Target, an IstB-like ATP-binding protein from Actinomycetota (possibly a single domain): MIAGLDAGNYLEQRLNVVFQGATGSGKSHLLCALVKSACRARYRAVYVRMPDLAEQVTVASNKPGGVPKLVRKYATYNLLAIDEWLVDKPDELFKRFLLELMELRYDTVSTAFATQLATKEWHRQLGGDTIADTILDRIVHNAIWINTGEYNMRQRHGQAMLDN

Starting design, a 65-residue minibinder: NNNDSSSKKLRKLIIIAIILFLGIDFDPDEIKEFKEEVREAAEKGNYEAIQKIVEKYIKKFAEKQ

Predicted complex (target, then binder):
């Protein structure tokens, strides 16, 4: 079992993963590690920050067919790593983009998320409506949760040096 | 099979853990130790133990930064 996993067949399992923990707990490094590993295995993988993705959606909305094209772009990556998940509440345009994106990725490809928000807070942050419920169902149904804890690499490293 | 949900979740955690640590620049001895700890916990079917092992090695990585 473990030896077979070294062959890089992991993305065919259609895995969703959530790294949950405090700011500075290493979540971004963990997302980058997943992307790096996927690229080494010759998969298409991308890292994006949620605020930057929201900006891309806004820019795309200024072109006929721009948003659907952007959806298809991100729907086809074997691994999509979204950092700063729900750091801001998405507006209605971005929320509809997320809905279509997660629908297309559901049970077909792998998506990874990094967030400091507890699962209970996701529904409210997405607007607390039926669209929010659908987005959540597409993510959490098949997700593995990894707690990065309260560890703050920047603050804890500084604190340890001062205490010495 | 009858414990399909638990078995699938355990396998997914192991997959993610291995993928993750292949992407982190741990030295070969650390990777070997990680794999042995995961193998031992997996033989017992203990999801919680494997999750603790993964979180332990995440802390080790964070402390090296």
């Amino acid at each position: 079992m473990i030896a077979g996993l070294d062959a890089g067949n992991y993305l065919e399992q259609r895995l969703n993963v959530v790294f949950q923990g405090a700011t500075g707990s290493g979540k971004s490094h963990l997302l980058c590690a997943l992307v790096k590993s996927a690229c080494r295995a010759r998969y298409r993988a991308v890292y994006v920050r949620m605020p930057d993705l929201a900006e891309q959606v806004t820019v795309a909305s200024n072109k006929p067919g721009g948003v659907p094209k952007l959806v298809r772009k991100y729907a086809t990556y074997n691994l999509l790593a979204i950092d700063e998940w729900l750091v801001d509440k998405p507006d209605e345009l971005f929320k509809r983009f997320l809905l279509e994106l997660m629908e297309l990725r559901y049970d077909t490809v792998s998506t990874a998320f990094a967030t400091q928000l507890a699962t209970k807070e996701w529904h409210r942050q997405l607007g607390g409506d039926t669209i929010a419920d659908t987005i959540l169902d597409r993510i959490v149904h098949n997700a593995i949760w990894i707690n990065t804890g309260e560890y703050n690499m920047r603050q804890r490293h500084g604190q340890a040096m001062l205490d010495n | 099979n009858n414990n399909d949900s638990s078995s699938k979740k355990l396998r997914k955690l192991i997959i993610i853990a291995i993928i993750l640590f292949l992407g982190i620049d741990f030295d070969p001895d650390e990777i070997k130790e990680f794999k042995e700890e995961v193998r031992e916990a997996a033989e017992k079917g203990n999801y919680e133990a494997i999750q603790k092992i993964v979180e332990k090695y995440i802390k080790k990585f964070a402390e090296k930064q």

The site spanned the target's helical Tyr10, Leu30 and Leu34, loop residue Leu15, and strand residues Val17, Phe19 and Ile144 to Asn147. Binder helices 1 and 3 supplied most contacts. All structures and binding outcomes were computed, not measured.

Against the starting binder, the Ile14Val, Leu20Phe, Ile58Leu design lost on predicted affinity. It had no reliable pose. Binder Leu20 and Ile58 had both rested on target Leu30, so that patch may be sensitive to side-chain shape.

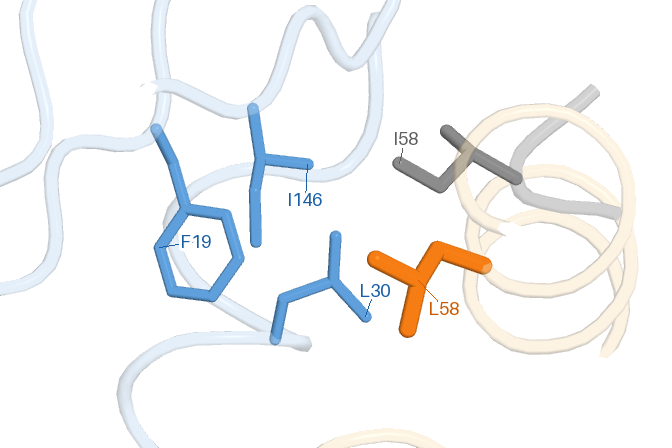
Ile58Leu (old side chain gray, new orange) beside target Phe19, Leu30 and Ile146 (blue). Each close-up shows one of several predicted models, with close polar atoms joined by dashes; a bond that most other predictions lack is treated as absent in the text.

Owing to Leu13Asp, Ile15Ala, Tyr47Glu and Ile58His, the modelled complex weakened greatly. Its pose was uncertain. Binder Leu13 and Ile58 had covered target Ile144 and Leu30, nonpolar surfaces that probably suit polar replacements poorly.

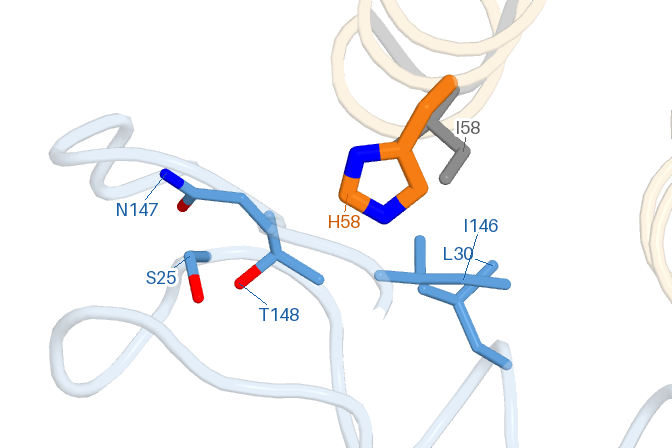
Ile58His, overlaid on the earlier pose, with target Leu30, Ile146 and Thr148.

With Lys12Phe and Lys35Arg, the predicted hold on the target was far firmer, making this the best design so far. In helix 1, Phe12 kept the lysine's contacts with target Leu15 and Ile144 and added Tyr10, Gln13 and Asn16. Position 35 lost its salt bridge to target Asp6, so burial of the aromatic ring was the likelier cause.

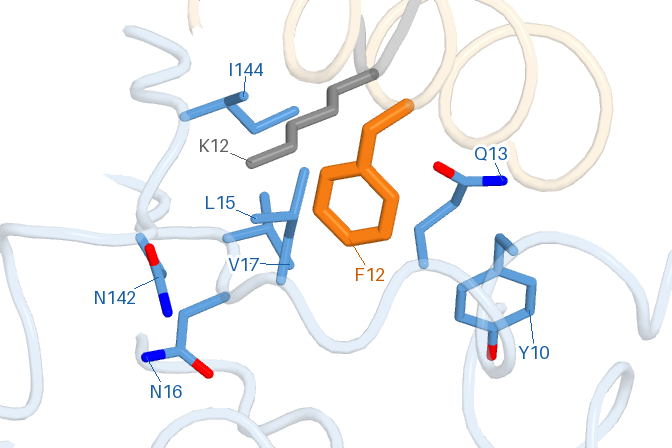
Lys12Phe among target Tyr10, Gln13, Leu15, Asn16 and Ile144.

In the Glu55Gln, Lys59Gln design, predicted recognition was far poorer than in the best design so far. Glu55, in helix 3, had hydrogen-bonded to the backbone of target Asn147, whereas Gln55 only grazed that strand. Position 59 remained peripheral.

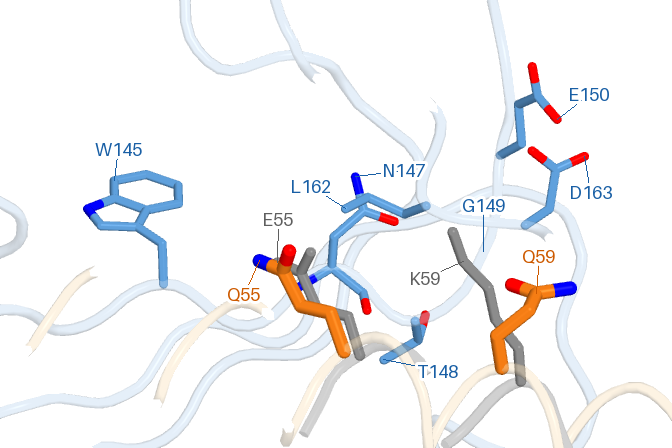
Glu55Gln and Lys59Gln near target Trp145, Asn147 and Thr148.

The Arg11Gln, Ile18Val, Leu20Glu, Gln51Leu design lost heavily on predicted affinity. No dependable pose emerged. Leu20Glu put a charge where leucine had met target Phe19, Leu30 and Leu34, and Gln51Leu removed the amide available to the backbone of target Trp145. Either could have been costly.

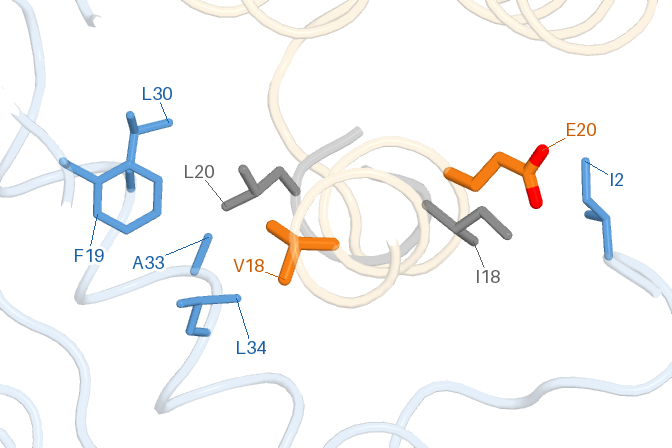
Leu20Glu and Ile18Val, overlaid on the earlier pose, with target Ile2, Phe19, Leu30 and Leu34.

Owing to Ile15Phe, Leu20Met, Ala62Trp and Glu63Trp, the computed complex weakened sharply. Its pose was also unresolved. Larger rings may have crowded target Tyr10 at binder position 15, or target Tyr151 at positions 62 and 63.

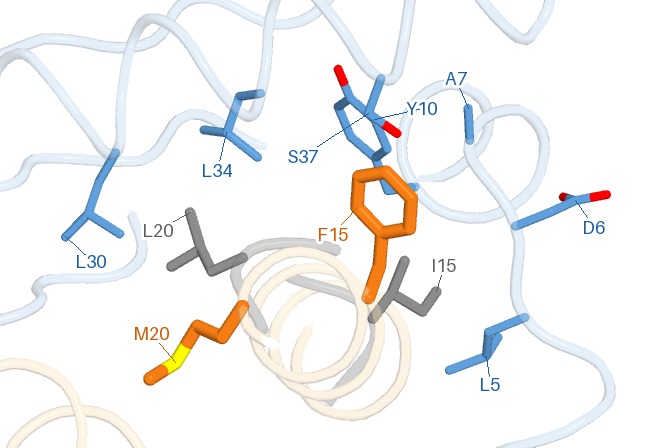
Ile15Phe and Leu20Met near target Leu5, Tyr10, Leu30 and Leu34.

Judged against the best design so far, the Ile15Gly, Lys59Gln, Lys64Ser design had a firmer predicted hold and was carried forward. Gly15 gave up packing on target Leu5 and Tyr10, while Gln59 settled against target Thr148 and Gly149. Ser64 made no lasting contact. Removing bulk may have let helix 1 reseat, as binder Arg11 now hydrogen-bonded to target Gln13.

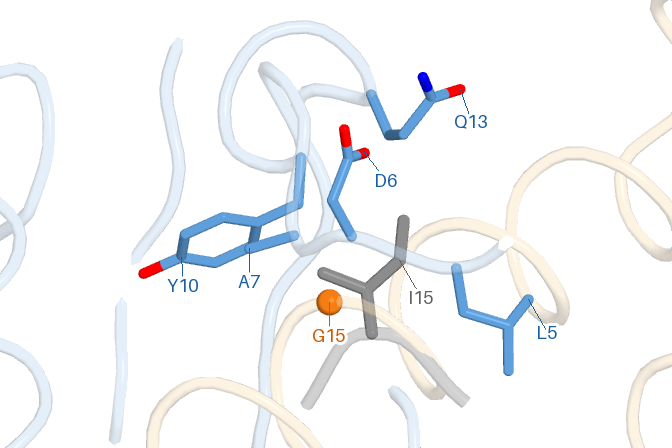
Ile15Gly facing target Leu5, Ala7 and Tyr10.

With Lys8Arg, Ile19Met, Lys52Glu and Glu55Lys, predicted recognition was far poorer. Arg8 gained a salt bridge to target Asp107, but Met19 lost target Ala7 and Leu34, and Lys55 lost the bond to target Asn147. A lysine cannot accept a hydrogen bond as glutamate can, which probably contributed.

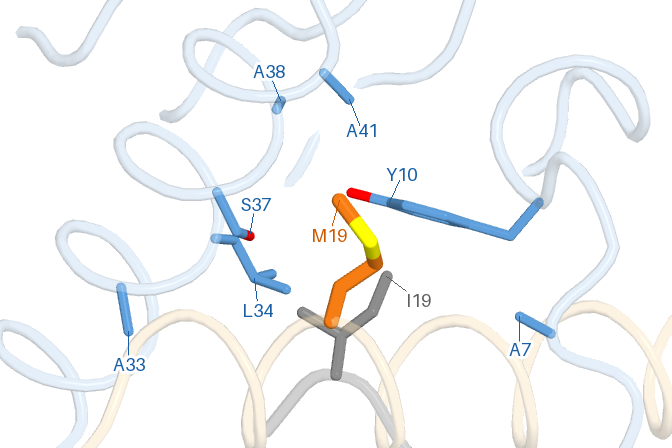
Ile19Met near target Ala7, Tyr10, Leu34 and Ser37.

The Ile14Val, Arg39Lys, Tyr47Glu, Glu55Gln design lost by a wide margin on predicted affinity. Lys39 left target Ala3 and Leu5, Glu47 left target Ile144, and Gln55 touched target Asn147 without bonding to it. These losses may have added up.

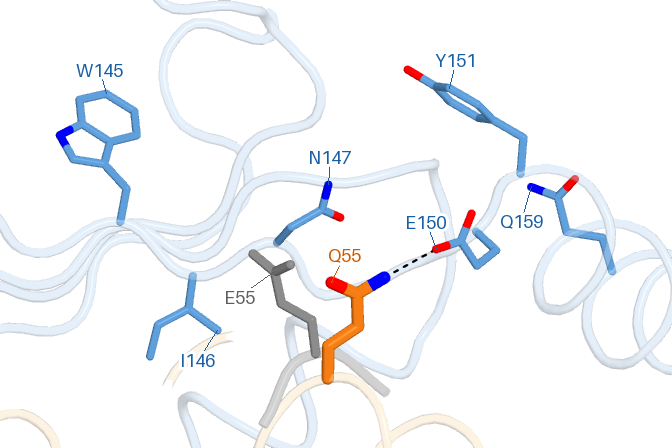
Glu55Gln beside target Trp145, Ile146 and Asn147.

Owing to Phe12Asn, Ile14Met, Ile19Tyr and Gln51Glu, the modelled complex weakened. The binder shifted. Asn12 hydrogen-bonded to target Gln13 but abandoned Tyr10, Leu15 and Val17, and Glu51 lost the bond to target Trp145. New packing by Met14 and Tyr19 apparently did not compensate.

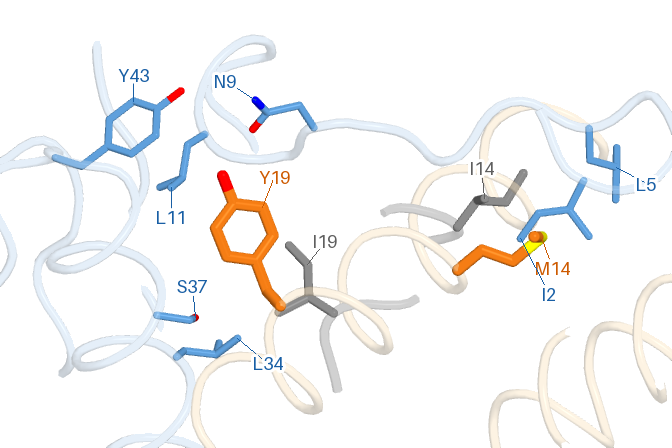
Ile19Tyr and Ile14Met near target Ile2, Leu5, Leu11 and Ser37.

With Ile19Val and Gly23Tyr, the predicted hold was neither clearly firmer nor looser, and the best design so far stood. At the end of helix 1, Tyr23 lay across target Ala33, Lys36 and Ser37, while Val19 traded target Ala7 for Ala33. The added packing brought no evident benefit.

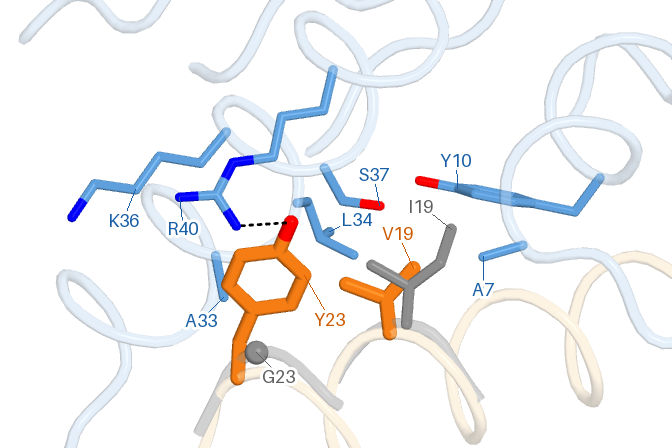
Ile19Val and Gly23Tyr against target Ala33, Leu34, Lys36 and Ser37.

In the Ile14Thr, Gly23Tyr, Ile24Ser, Glu55Thr design, predicted recognition was much poorer. Tyr23 again reached the target helix, but Ser24, in the following loop, lost target Leu30. Thr55 was probably too short to bond to target Asn147.

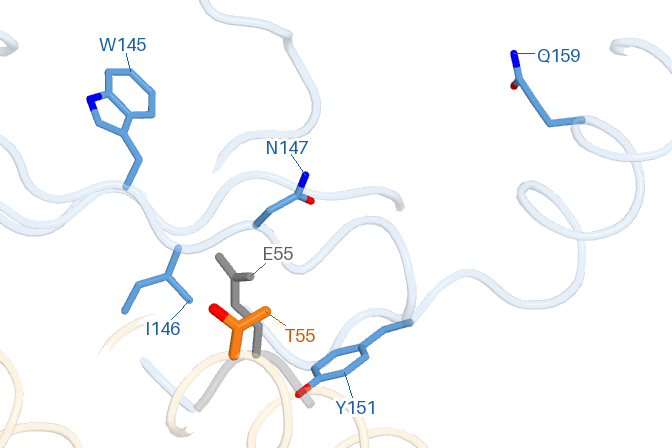
Glu55Thr near target Trp145, Ile146 and Asn147.

The Phe12Leu, Arg35Asn, Arg39Tyr, Ala42Leu design lost heavily on predicted affinity. It could not be placed with confidence, which left the cause open. The mutations replaced both the ring at position 12 and helix 2 residues facing target Ile2, Ala3 and Leu5.

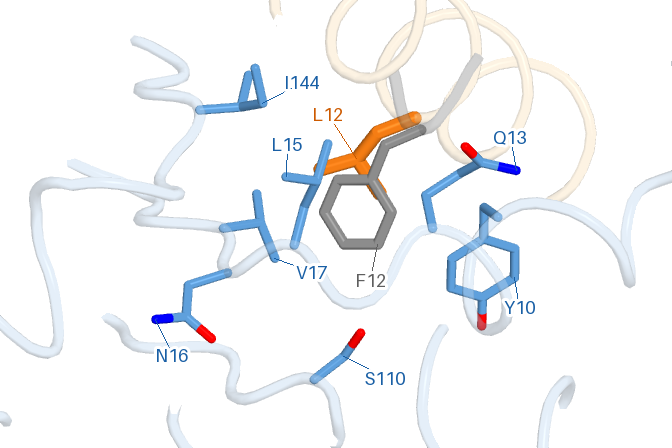
Phe12Leu among target Tyr10, Leu15, Val17 and Ile144.

Owing to Arg11Lys, Ile19Val, Gly23Tyr and Lys60Ile, the modelled complex strengthened, and this became the best design so far. Val19 retained target Ala7, and Tyr23 extended to target Arg40. Since that pair alone had tied, Lys11 or Ile60 presumably mattered. Their contacts did not explain how: Lys11 lost the arginine's hydrogen bond to target Gln13, and Ile60 had no steady partner.

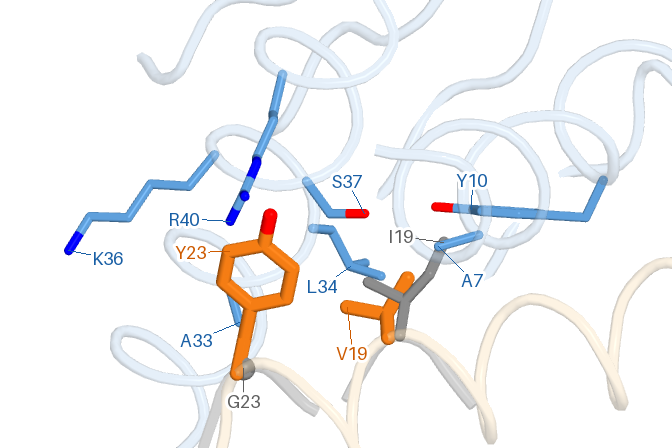
Ile19Val and Gly23Tyr against target Ala7, Ala33, Lys36 and Arg40.

Judged against that design, the predicted hold with Glu55Gln and Ala62Val was looser. Gln55 kept the bond to target Asn147 this time, and Val62 still met target Ser25, so local contacts did not account for the decline. Elsewhere, binder Lys8 lost its bond to target Gln13.

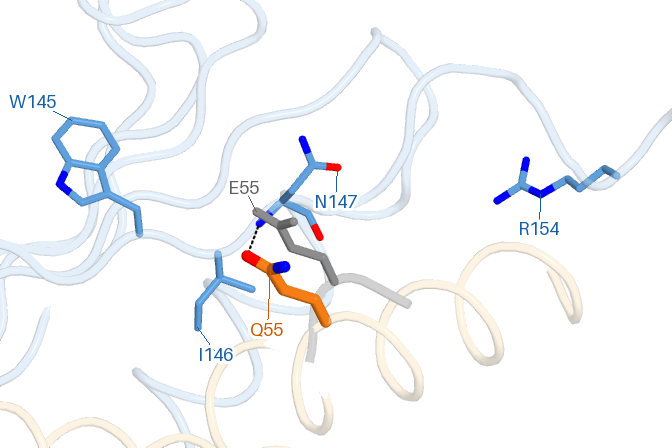
Glu55Gln beside target Ile146, Asn147 and Arg154.

With Lys11Arg, Phe12Trp, Val19Thr and Phe61Lys, predicted recognition was poorer. Trp12 hydrogen-bonded to the backbone of target Tyr10 and Gln13, and Thr19 to target Ser37. However, the binder moved and Lys61 lost target His29, suggesting that the new bonds did not offset disturbed packing.

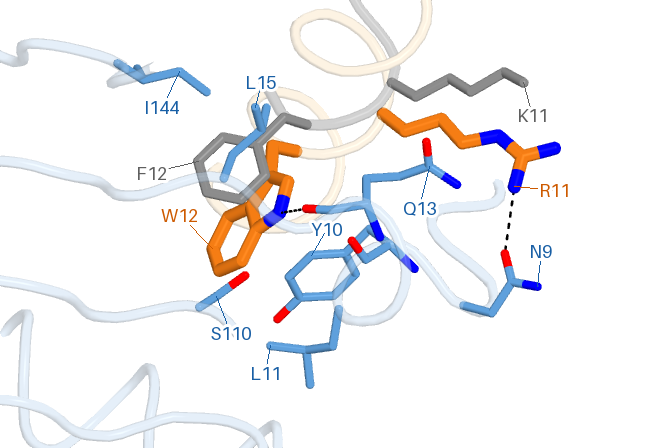
Phe12Trp and Lys11Arg near target Tyr10, Gln13, Leu15 and Ile144.

The Lys8Arg, Gln51Lys design roughly tied on predicted affinity and was not carried forward. Arg8 exchanged proximity to the like-charged target Arg14 for a salt bridge with target Asp107, and Lys51 preserved the backbone bond to target Trp145. Lost packing of binder Ile58 on target Phe19 may have helped cancel any gain.

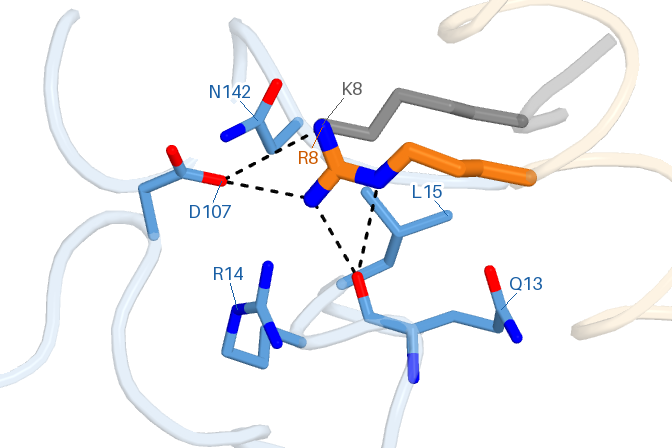
Lys8Arg near target Gln13, Arg14 and Asp107.

Owing to Lys8Leu, Phe12Val, Lys52Gln and Gln59His, the computed complex weakened greatly. The pose shifted, Leu8 lost the backbone bond to target Gln13, and the smaller Val12 no longer reached target Asn16 or Val17. His59 bonded to the backbone of target Thr148 instead of Asn147.

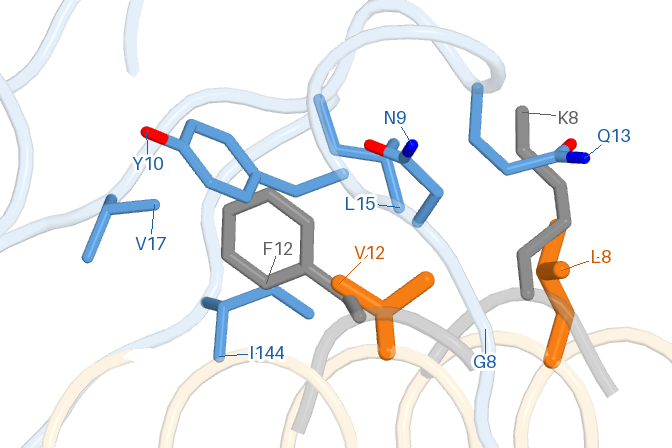
Phe12Val and Lys8Leu near target Tyr10, Gln13, Leu15 and Val17.

The best design overall carried Arg11Lys, Lys12Phe, Ile15Gly, Ile19Val, Gly23Tyr, Lys35Arg, Lys59Gln, Lys60Ile and Lys64Ser. It had a confidently modelled interface and was predicted to bind far better than the starting binder.

Its sequence was: NNNDSSSKKLKFLIGIAIVLFLYIDFDPDEIKEFREEVREAAEKGNYEAIQKIVEKYIQIFAESQ

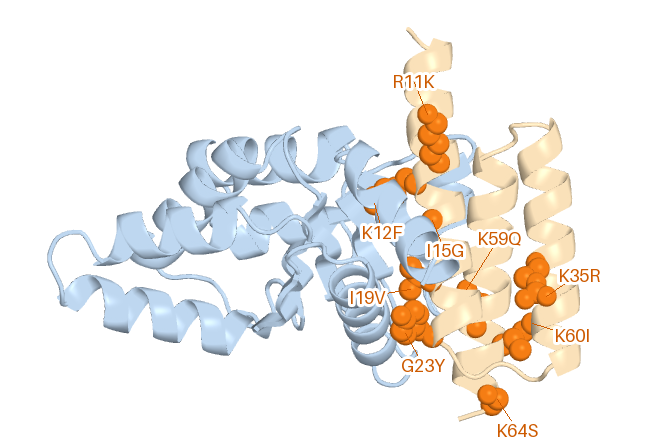
The final complex, with the target pale blue, the binder pale orange and mutated side chains as orange spheres.

Because mutations were tested in groups, preferences at single positions remained inferences. In helix 1, the predictions favored phenylalanine at binder position 12, among target Tyr10, Leu15, Val17 and Ile144; designs with asparagine, leucine, valine or tryptophan there all fared worse. They also favored keeping Leu20, with a compact branched residue at 19 against target Leu34, and accommodated glycine at 15 and tyrosine at 23.

In helix 3, the predictions favored Ile58 over target Phe19 and Leu30, and hydrogen bonds to the target's strand backbone: glutamine or lysine at 51 for Trp145, and Glu55, supported by Gln59, for Asn147. Changes to avoid were replacing Glu55, even with glutamine, putting polar residues on the nonpolar patch, and trading established packing for extra hydrogen bonds.